The binder covers a broad surface of adenylate kinase from Bifidobacterium longum, where helices and loops mingle nonpolar side chains with charged ones and exposed backbone.

Target sequence: MRLLIMGPQGVGKGTQAALLAEHFNIPTISTGDIFRYNIKNKTELGLEAMSYTDKGELVPDSLTNKIVKDRLAKEDCKNGWILDGYPRNAAQVTALDEMLADLDTPLDHVVALEAARDVLLERMKKRAAEQGRADDTPEAIAKRLETYEKETAPLLDIYEARGLLVVVNGVGDIDEISGRIISHLE

Starting minibinder, 93 residues: RYDVRRIANASARMAMMAIVRHFSRPGAKGPSPRAEELIEEILENAGGDVEPTAQRLIEVLAEDGAIDEDLQYELMFLLQFGDEFDEEEFFAQ

A model of the two together, with the target as the first chain:
Amino acid sequence: MRLLIMGPQGVGKGTQAALLAEHFNIPTISTGDIFRYNIKNKTELGLEAMSYTDKGELVPDSLTNKIVKDRLAKEDCKNGWILDGYPRNAAQVTALDEMLADLDTPLDHVVALEAARDVLLERMKKRAAEQGRADDTPEAIAKRLETYEKETAPLLDIYEARGLLVVVNGVGDIDEISGRIISHLE
Amino acid sequence: RYDVRRIANASARMAMMAIVRHFSRPGAKGPSPRAEELIEEILENAGGDVEPTAQRLIEVLAEDGAIDEDLQYELMFLLQFGDEFDEEEFFAQ
């Protein structure tokens, strides 16, 4: 099982990714973790990434694509994976298509967790109260969701046109949501 | 007092939260006037695209000697990839 997972802040994306990974016995992979591993272990790709960040520069997409491809080719990914944080744009969607074709490992689904704005607001307020933290304002939360939707919608449109998109209601108990996701994938 | 949680872009918010935490350390000096001006510019445009201004802030902090090389590169990393991390878990320490 090879999955992308997407969802706004507060939807519980990380929790659901961990449950899916356990269910399918596959690793969760985030782009940030791949970079931190390569930098920490001073791999050739990690040293190349540091050459950009040491200059105060962003890592270029060409390097990001290489690091993702290298990670997906590892032995622990042979039976599948859940990828979070990549692709981030249409060019990276194309790069992902090419690397999965080269690896002969087609993408199975794109899981998009959704919830209404007011539900996400209530979850974030409750979570902040439980942790003793100052609550985010409704305006800040609304703006974060707007930014997420603007950046993510084009990617979801691409995968929907390919018949890969699975939209799942992220409202409910953790196990209930996990069951919904799994029912769409099986 | 810098209310960086208003920043809409998750990666920029993560980088800015790390910057504020750095200046909140015991015995830490505050940001230079130039760095403070950039922080205020970011907060005035918190709902918009603040990534270029945040990148410039990180550069100024490094030029000022306010951050070391290790922190500079962690901040740049957060600015680009910070939206992948659980905010609450990352800053729980």
């Amino acid at each position: 099982m090879r999955l992308l997972i997407m969802g706004p802040q507060g939807v519980g994306k990380g929790t659901q990714a961990a449950l899916l990974a356990e269910h399918f016995n596959i690793p969760t992979i985030s782009t940030g973790d791949i970079f931190r591993y390569n930098i920490k272990n001073k791999t050739e790709l990690g040293l190349e990434a540091m050459s950009y960040t040491d200059k105060g520069e962003l890592v270029p997409d060409s390097l990001t694509n290489k690091i993702v491809k290298d990670r997906l080719a590892k032995e622990d990914c042979k039976n599948g994976w859940i990828l979070d944080g990549y692709p981030r744009n249409a060019a990276q969607v194309t790069a992902l298509d090419e690397m999965l074709a080269d690896l002969d490992t087609p993408l199975d689904h794109v899981v998009a967790l959704e919830a209404a704005r007011d539900v996400l607001l209530e979850r974030m307020k409750k979570r902040a109260a439980e942790q003793g933290r100052a609550d985010d304002t409704p305006e800040a939360i609304a703006k974060r969701l707007e930014t997420y939707e603007k950046e993510t919608a084009p990617l979801l449109d691409i995968y929907e046109a390919r018949g890969l998109l699975v939209v799942v209601n992220g409202v409910g108990d953790i196990d209930e949501i996990s069951g919904r996701i799994i029912s769409h994938l099986e | 007092r810098y209310d960086v949680r208003r920043i809409a872009n998750a990666s920029a918010r993560m980088a800015m939260m790390a910057i504020v935490r750095h200046f909140s350390r015991p015995g830490a000096k505050g940001p230079s006037p130039r760095a403070e001006e950039l922080i205020e510019e970011i907060l005035e445009n918190a709902g918009g695209d603040v990534e270029p201004t945040a990148q410039r802030l990180i550069e100024v902090l490094a030029e000022d000697g306010a951050i070391d090389e290790d922190l500079q590169y962690e901040l740049m990393f957060l600015l680009q990839f910070g939206d992948e991390f659980d905010e609450e878990e990352f800053f729980a320490q």

All structures and binding effects described here are computed, not measured. Each variant is built on and compared with the template, the best design so far. Target residues are labelled as such; all others belong to the binder.

R13->Y/Y73->W/D83->E alters helices 1 and 4 of the starting design, which the model cannot place reliably, so the old contacts are unknown. The variant is expected to bind about as well as the template. Its placement is also uncertain, and the edits are dropped.

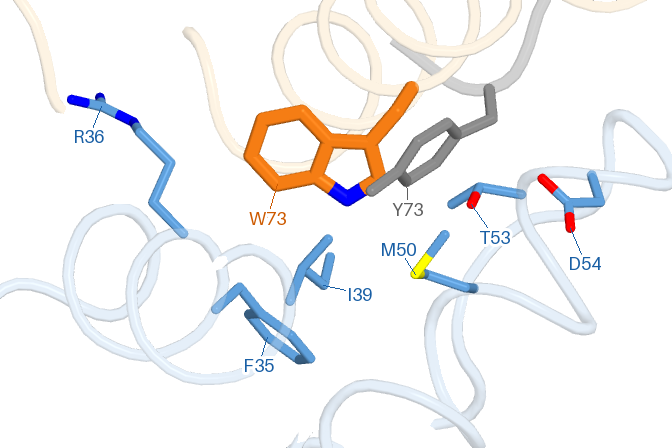
Y73->W, with the old side chain gray, the new one orange, and target F35, R36, I39, M50, T53 and D54 blue. In every panel, a dashed line is a polar contact in that particular model; the discussion ignores those that don't recur across predictions.

R5->H/Q55->Y/Q80->Y puts rings at a loop position and in helices 3 and 4, again without known contacts. By the model, this variant is less likely to bind. No dependable structure explains why, and the template stands.

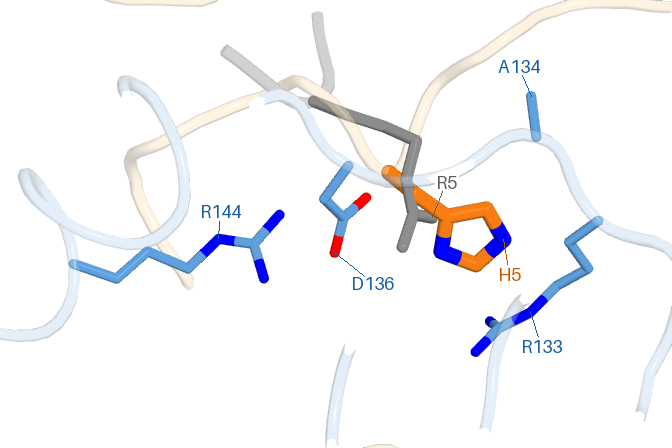
R5->H beside target R133, A134, D136 and R144.

Y73->M/D83->E trades a ring for a flexible chain and lengthens an acid in the still unplaced helix 4. The pair is expected to make little difference. The binder's position remains unresolved, and neither edit is kept.

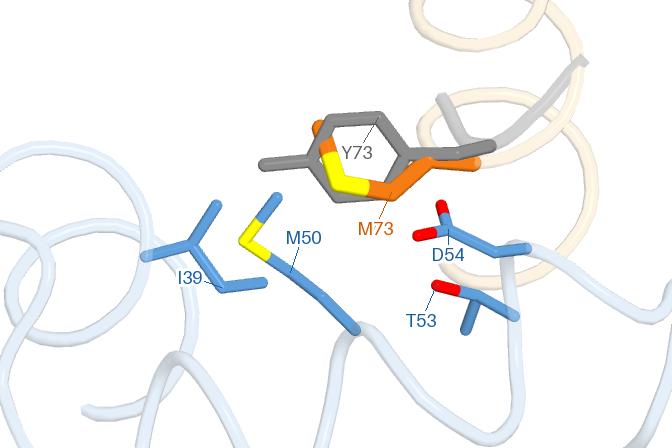
Y73->M with target I39, M50, T53 and D54.

G47->M gives a side chain to a loop glycine with no established partner. The result is expected to be a stronger binder and becomes the template. M47 rests against target E139, A140 and K143. Glutamate and lysine have hydrocarbon stems beneath their charged tips, and together with alanine these probably offer methionine a small nonpolar seat.

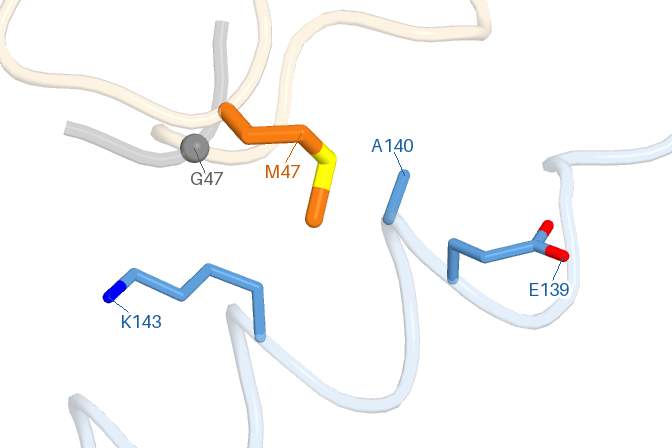
G47->M beside target E139, A140 and K143.

In R6->N/F90->Y, the old loop arginine grazes target T137 and A140, while the helix 5 phenylalanine brushes target R36. Binding is about as likely as before, by the model. N6 hydrogen-bonds to target T137 and Y90 leans on target R36, but helix 4 loses packing against target F35 and M50, perhaps cancelling the gain. The template is unchanged.

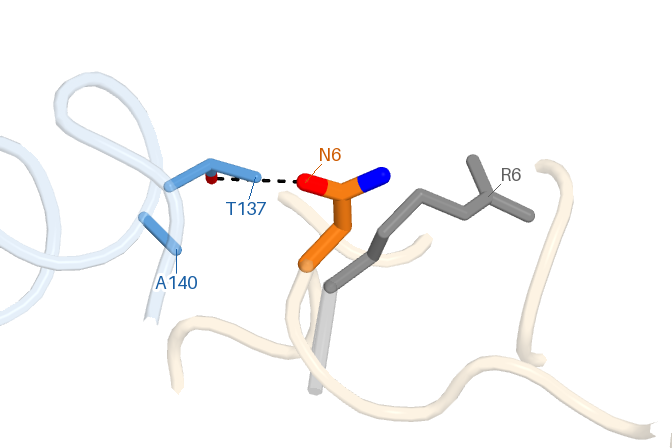
R6->N near target T137 and A140.

R5->S shortens a loop residue lying against target A134 and D135. It is expected neither to help nor to hurt, and is not adopted. S5 hydrogen-bonds through its backbone to target R144, which suggests that the long side chain is dispensable.

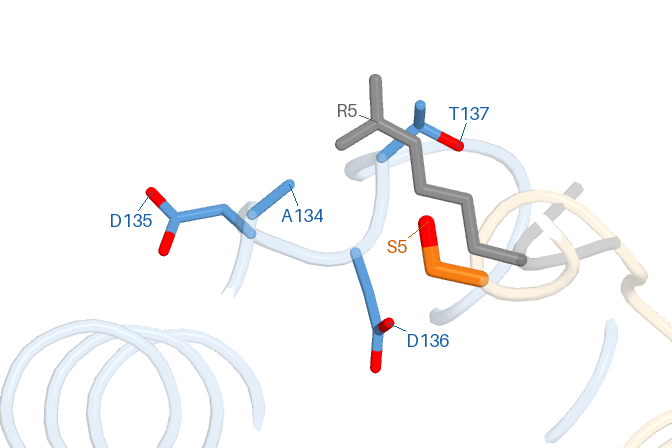
R5->S with target A134, D135, D136 and T137.

F85->Y adds a hydroxyl to a loop ring that contacts target G32 and R36. This edit is expected to help slightly and is carried forward. Y85 now lies on target G32 and D33, hydrogen-bonding to both the backbone and side chain of that aspartate. The benefit may be small because such bonds replace others made with water.

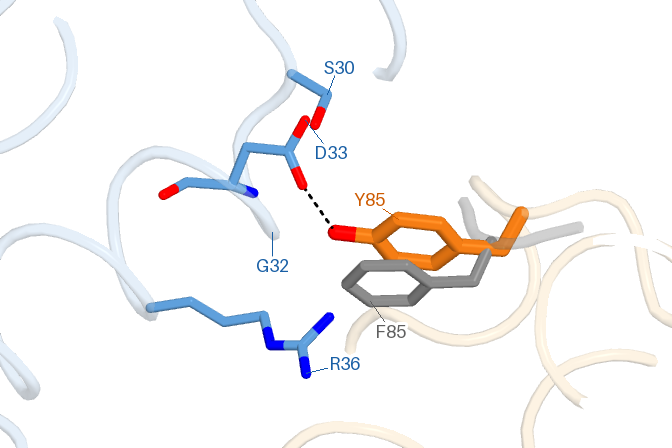
F85->Y among target S30, G32, D33 and R36.

N9->D/M47->R puts charges at two loop sites: N9 has no lasting partner, and M47 sits on target E139, A140 and K143. The variant is expected to be a weaker binder and is discarded. D9 finds no steady partner, R47 only skims target A140, and the binder shifts, breaking the salt bridge from R13 to target D136. Arginine may suit this seat poorly, although the edits cannot be separated.

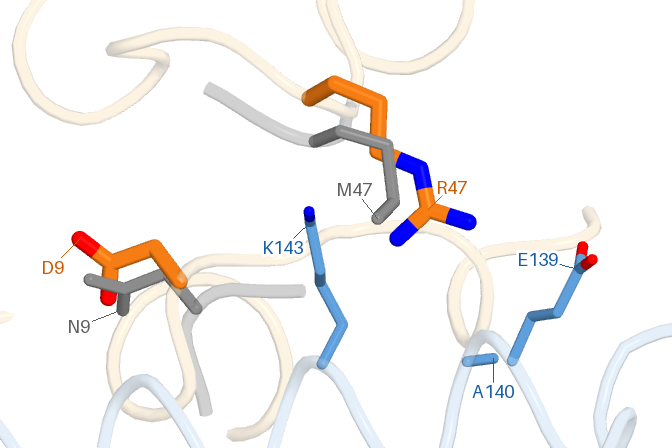
M47->R and N9->D, with target E139, A140 and K143.

Y85->T replaces the ring on target G32 and D33 with a short, branched alcohol. The change is expected to hurt, so tyrosine stays. T85 hydrogen-bonds to target D84 instead, and the binder moves, separating I7 from target R144 and A8 from target K143. A hydroxyl apparently cannot substitute for the ring's reach and packing.

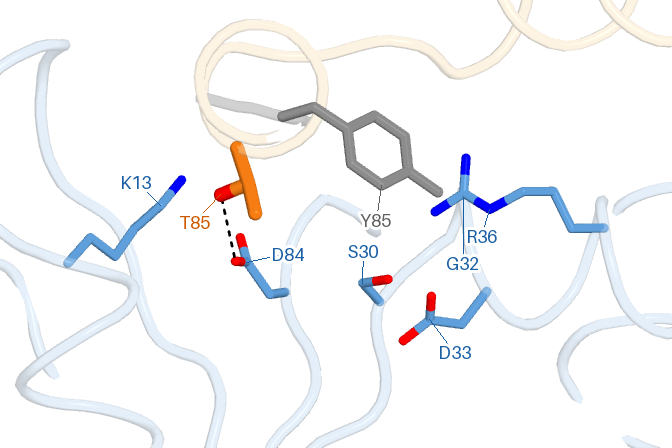
Y85->T amid target K13, S30, G32, D33, R36 and D84.

M47->G/F77->I removes the methionine from target E139, A140 and K143 and replaces a helix 4 ring touching target G32 and R36. By the model, this variant is far more likely to bind, and it becomes the template. G47 scarcely reaches target K143, while I77 nestles among target G32, F35, R36 and I39. A branched aliphatic chain may fit that helix face better than a flat ring. Methionine's earlier benefit supports this reading, though F77->I is not tested alone.

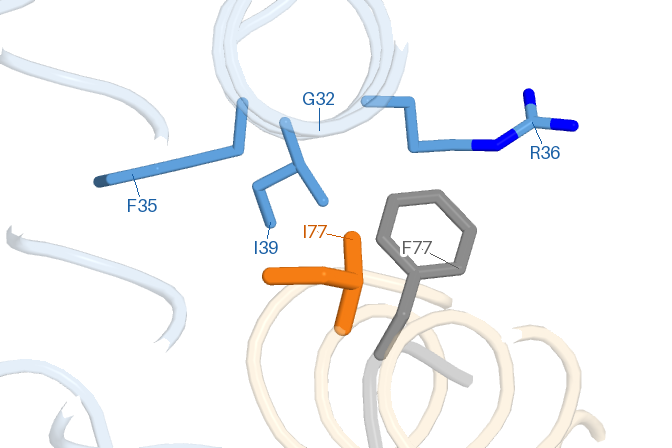
F77->I against target G32, F35, R36 and I39.

A10->P/G47->M/E59->M changes a helix 1 alanine resting on target Q9, the glycine near target K143, and a helix 3 glutamate without a steady contact. Together the edits are expected to help, and all enter the template. P10 makes only glancing contact with target Q9, M47 regains its seat, and M59 lies along target K55 and G56. Added nonpolar contact at separate sites is a plausible reason, but each edit's share is unknown.

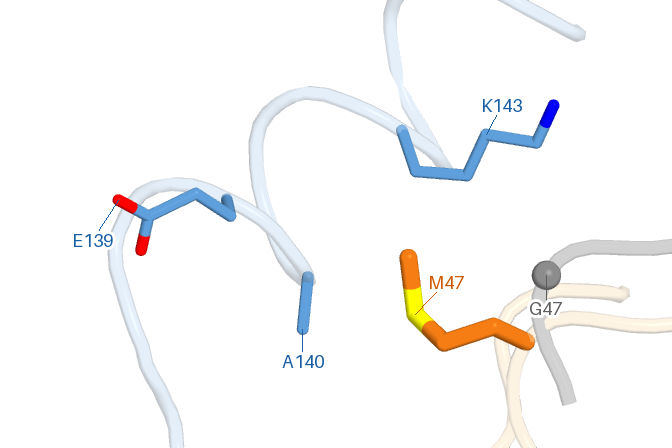
G47->M with target E139, A140 and K143.

E74->Q/Q80->D alters helix 4, where E74 forms a salt bridge with target R36, and Q80 contacts target L58 and V59, hydrogen-bonding to the valine's backbone. A weaker binder is expected, and the template stands. Q74 holds target R36 with a hydrogen bond in place of the salt bridge. D80 leaves target V59 and pairs with target R88, which loses its bridges to D83 and E84. The new acid probably just competes with its neighbours, though either edit could be responsible.

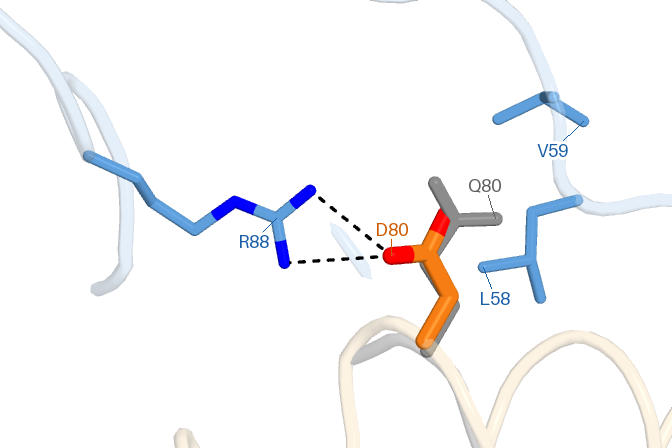
Q80->D near target L58, V59 and R88.

I77->L moves the branch point of the side chain among target G32, F35, R36 and I39. Little change in binding is expected, and isoleucine is retained. L77 keeps only target F35 and R36, while Y73 loses target M50 and D54. These losses do not explain the even outcome, but the site seems to accept either aliphatic shape.

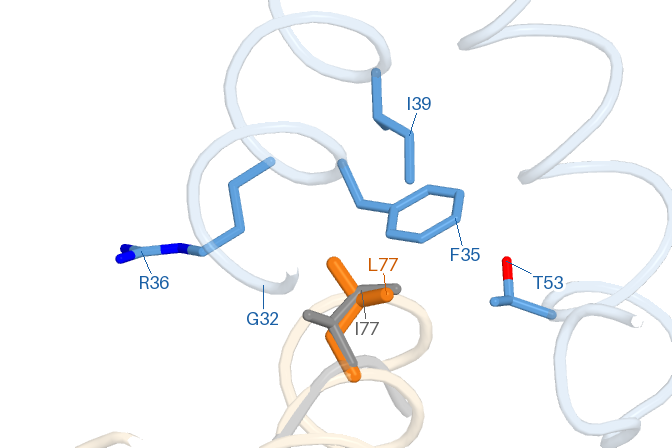
I77->L with target G32, F35, R36, I39 and T53.

R5->S/R6->N/Y85->F involves three loop residues. R5 lies against the like-charged target R133 and bonds through its backbone to target R144, R6 has no stable partner, and Y85 engages target G32 and D33. The model finds binding about equally likely, so the edits are set aside. S5 and N6 hydrogen-bond to target T137, while F85 keeps the ring's packing without its hydrogen bonds. Either the hydroxyl matters little or the other edits compensate.

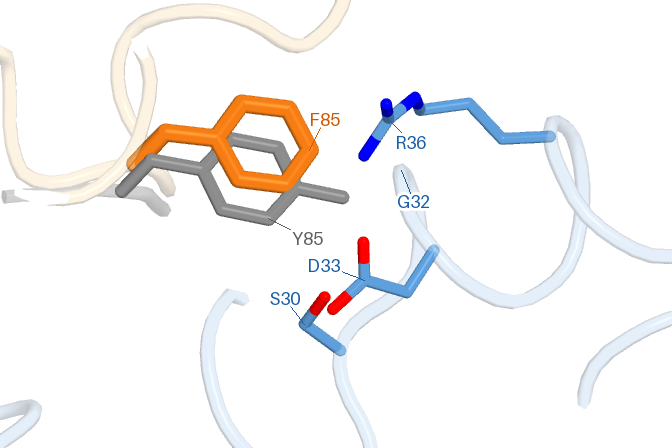
Y85->F beside target S30, G32, D33 and R36.

Q55->N shortens a helix 3 amide that hydrogen-bonds to the backbone of target G56 and leans on target L58. This is expected to hurt, and glutamine stays. N55 preserves the hydrogen bond but loses the leucine, suggesting that glutamine's extra methylene supplies useful packing.

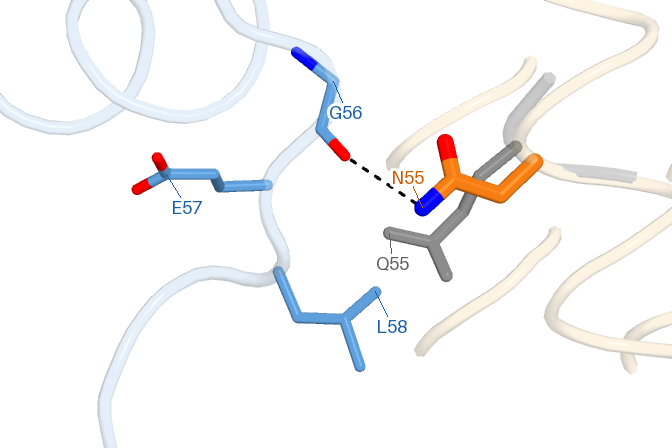
Q55->N alongside target G56, E57 and L58.

The best design carries A10->P/G47->M/E59->M/F77->I/Y85 in place of F85. Its interface is modelled with confidence, and it is expected to be a far stronger binder than the start.

Best sequence: RYDVRRIANPSARMAMMAIVRHFSRPGAKGPSPRAEELIEEILENAMGDVEPTAQRLIMVLAEDGAIDEDLQYELMILLQFGDEYDEEEFFAQ

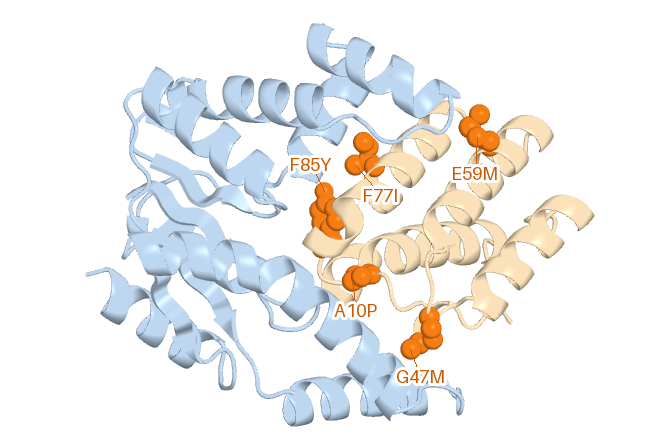
The whole final complex, with the target pale blue, the binder pale orange and side chains that differ from the start as orange spheres.

The predictions favor an interface carried by helix 4. It presents a branched aliphatic residue at position 77 to target F35 and R36, flanked by the packing of Y73, M76 and F81. Around this core, E74 pairs with target R36, D83 and E84 pair with target R88, and a neutral Q80 reaches the backbone of target V59. Outside that helix, the model prefers methionine at 47, the full length of glutamine at 55 and an aromatic ring at 85, with tyrosine slightly ahead. P10 and M59 are supported only as part of a group, while positions 5 and 6 tolerate smaller polar residues. The changes to avoid, by these predictions, are shortening 55, losing the ring at 85, and the charge-altering pairs N9->D/M47->R and E74->Q/Q80->D.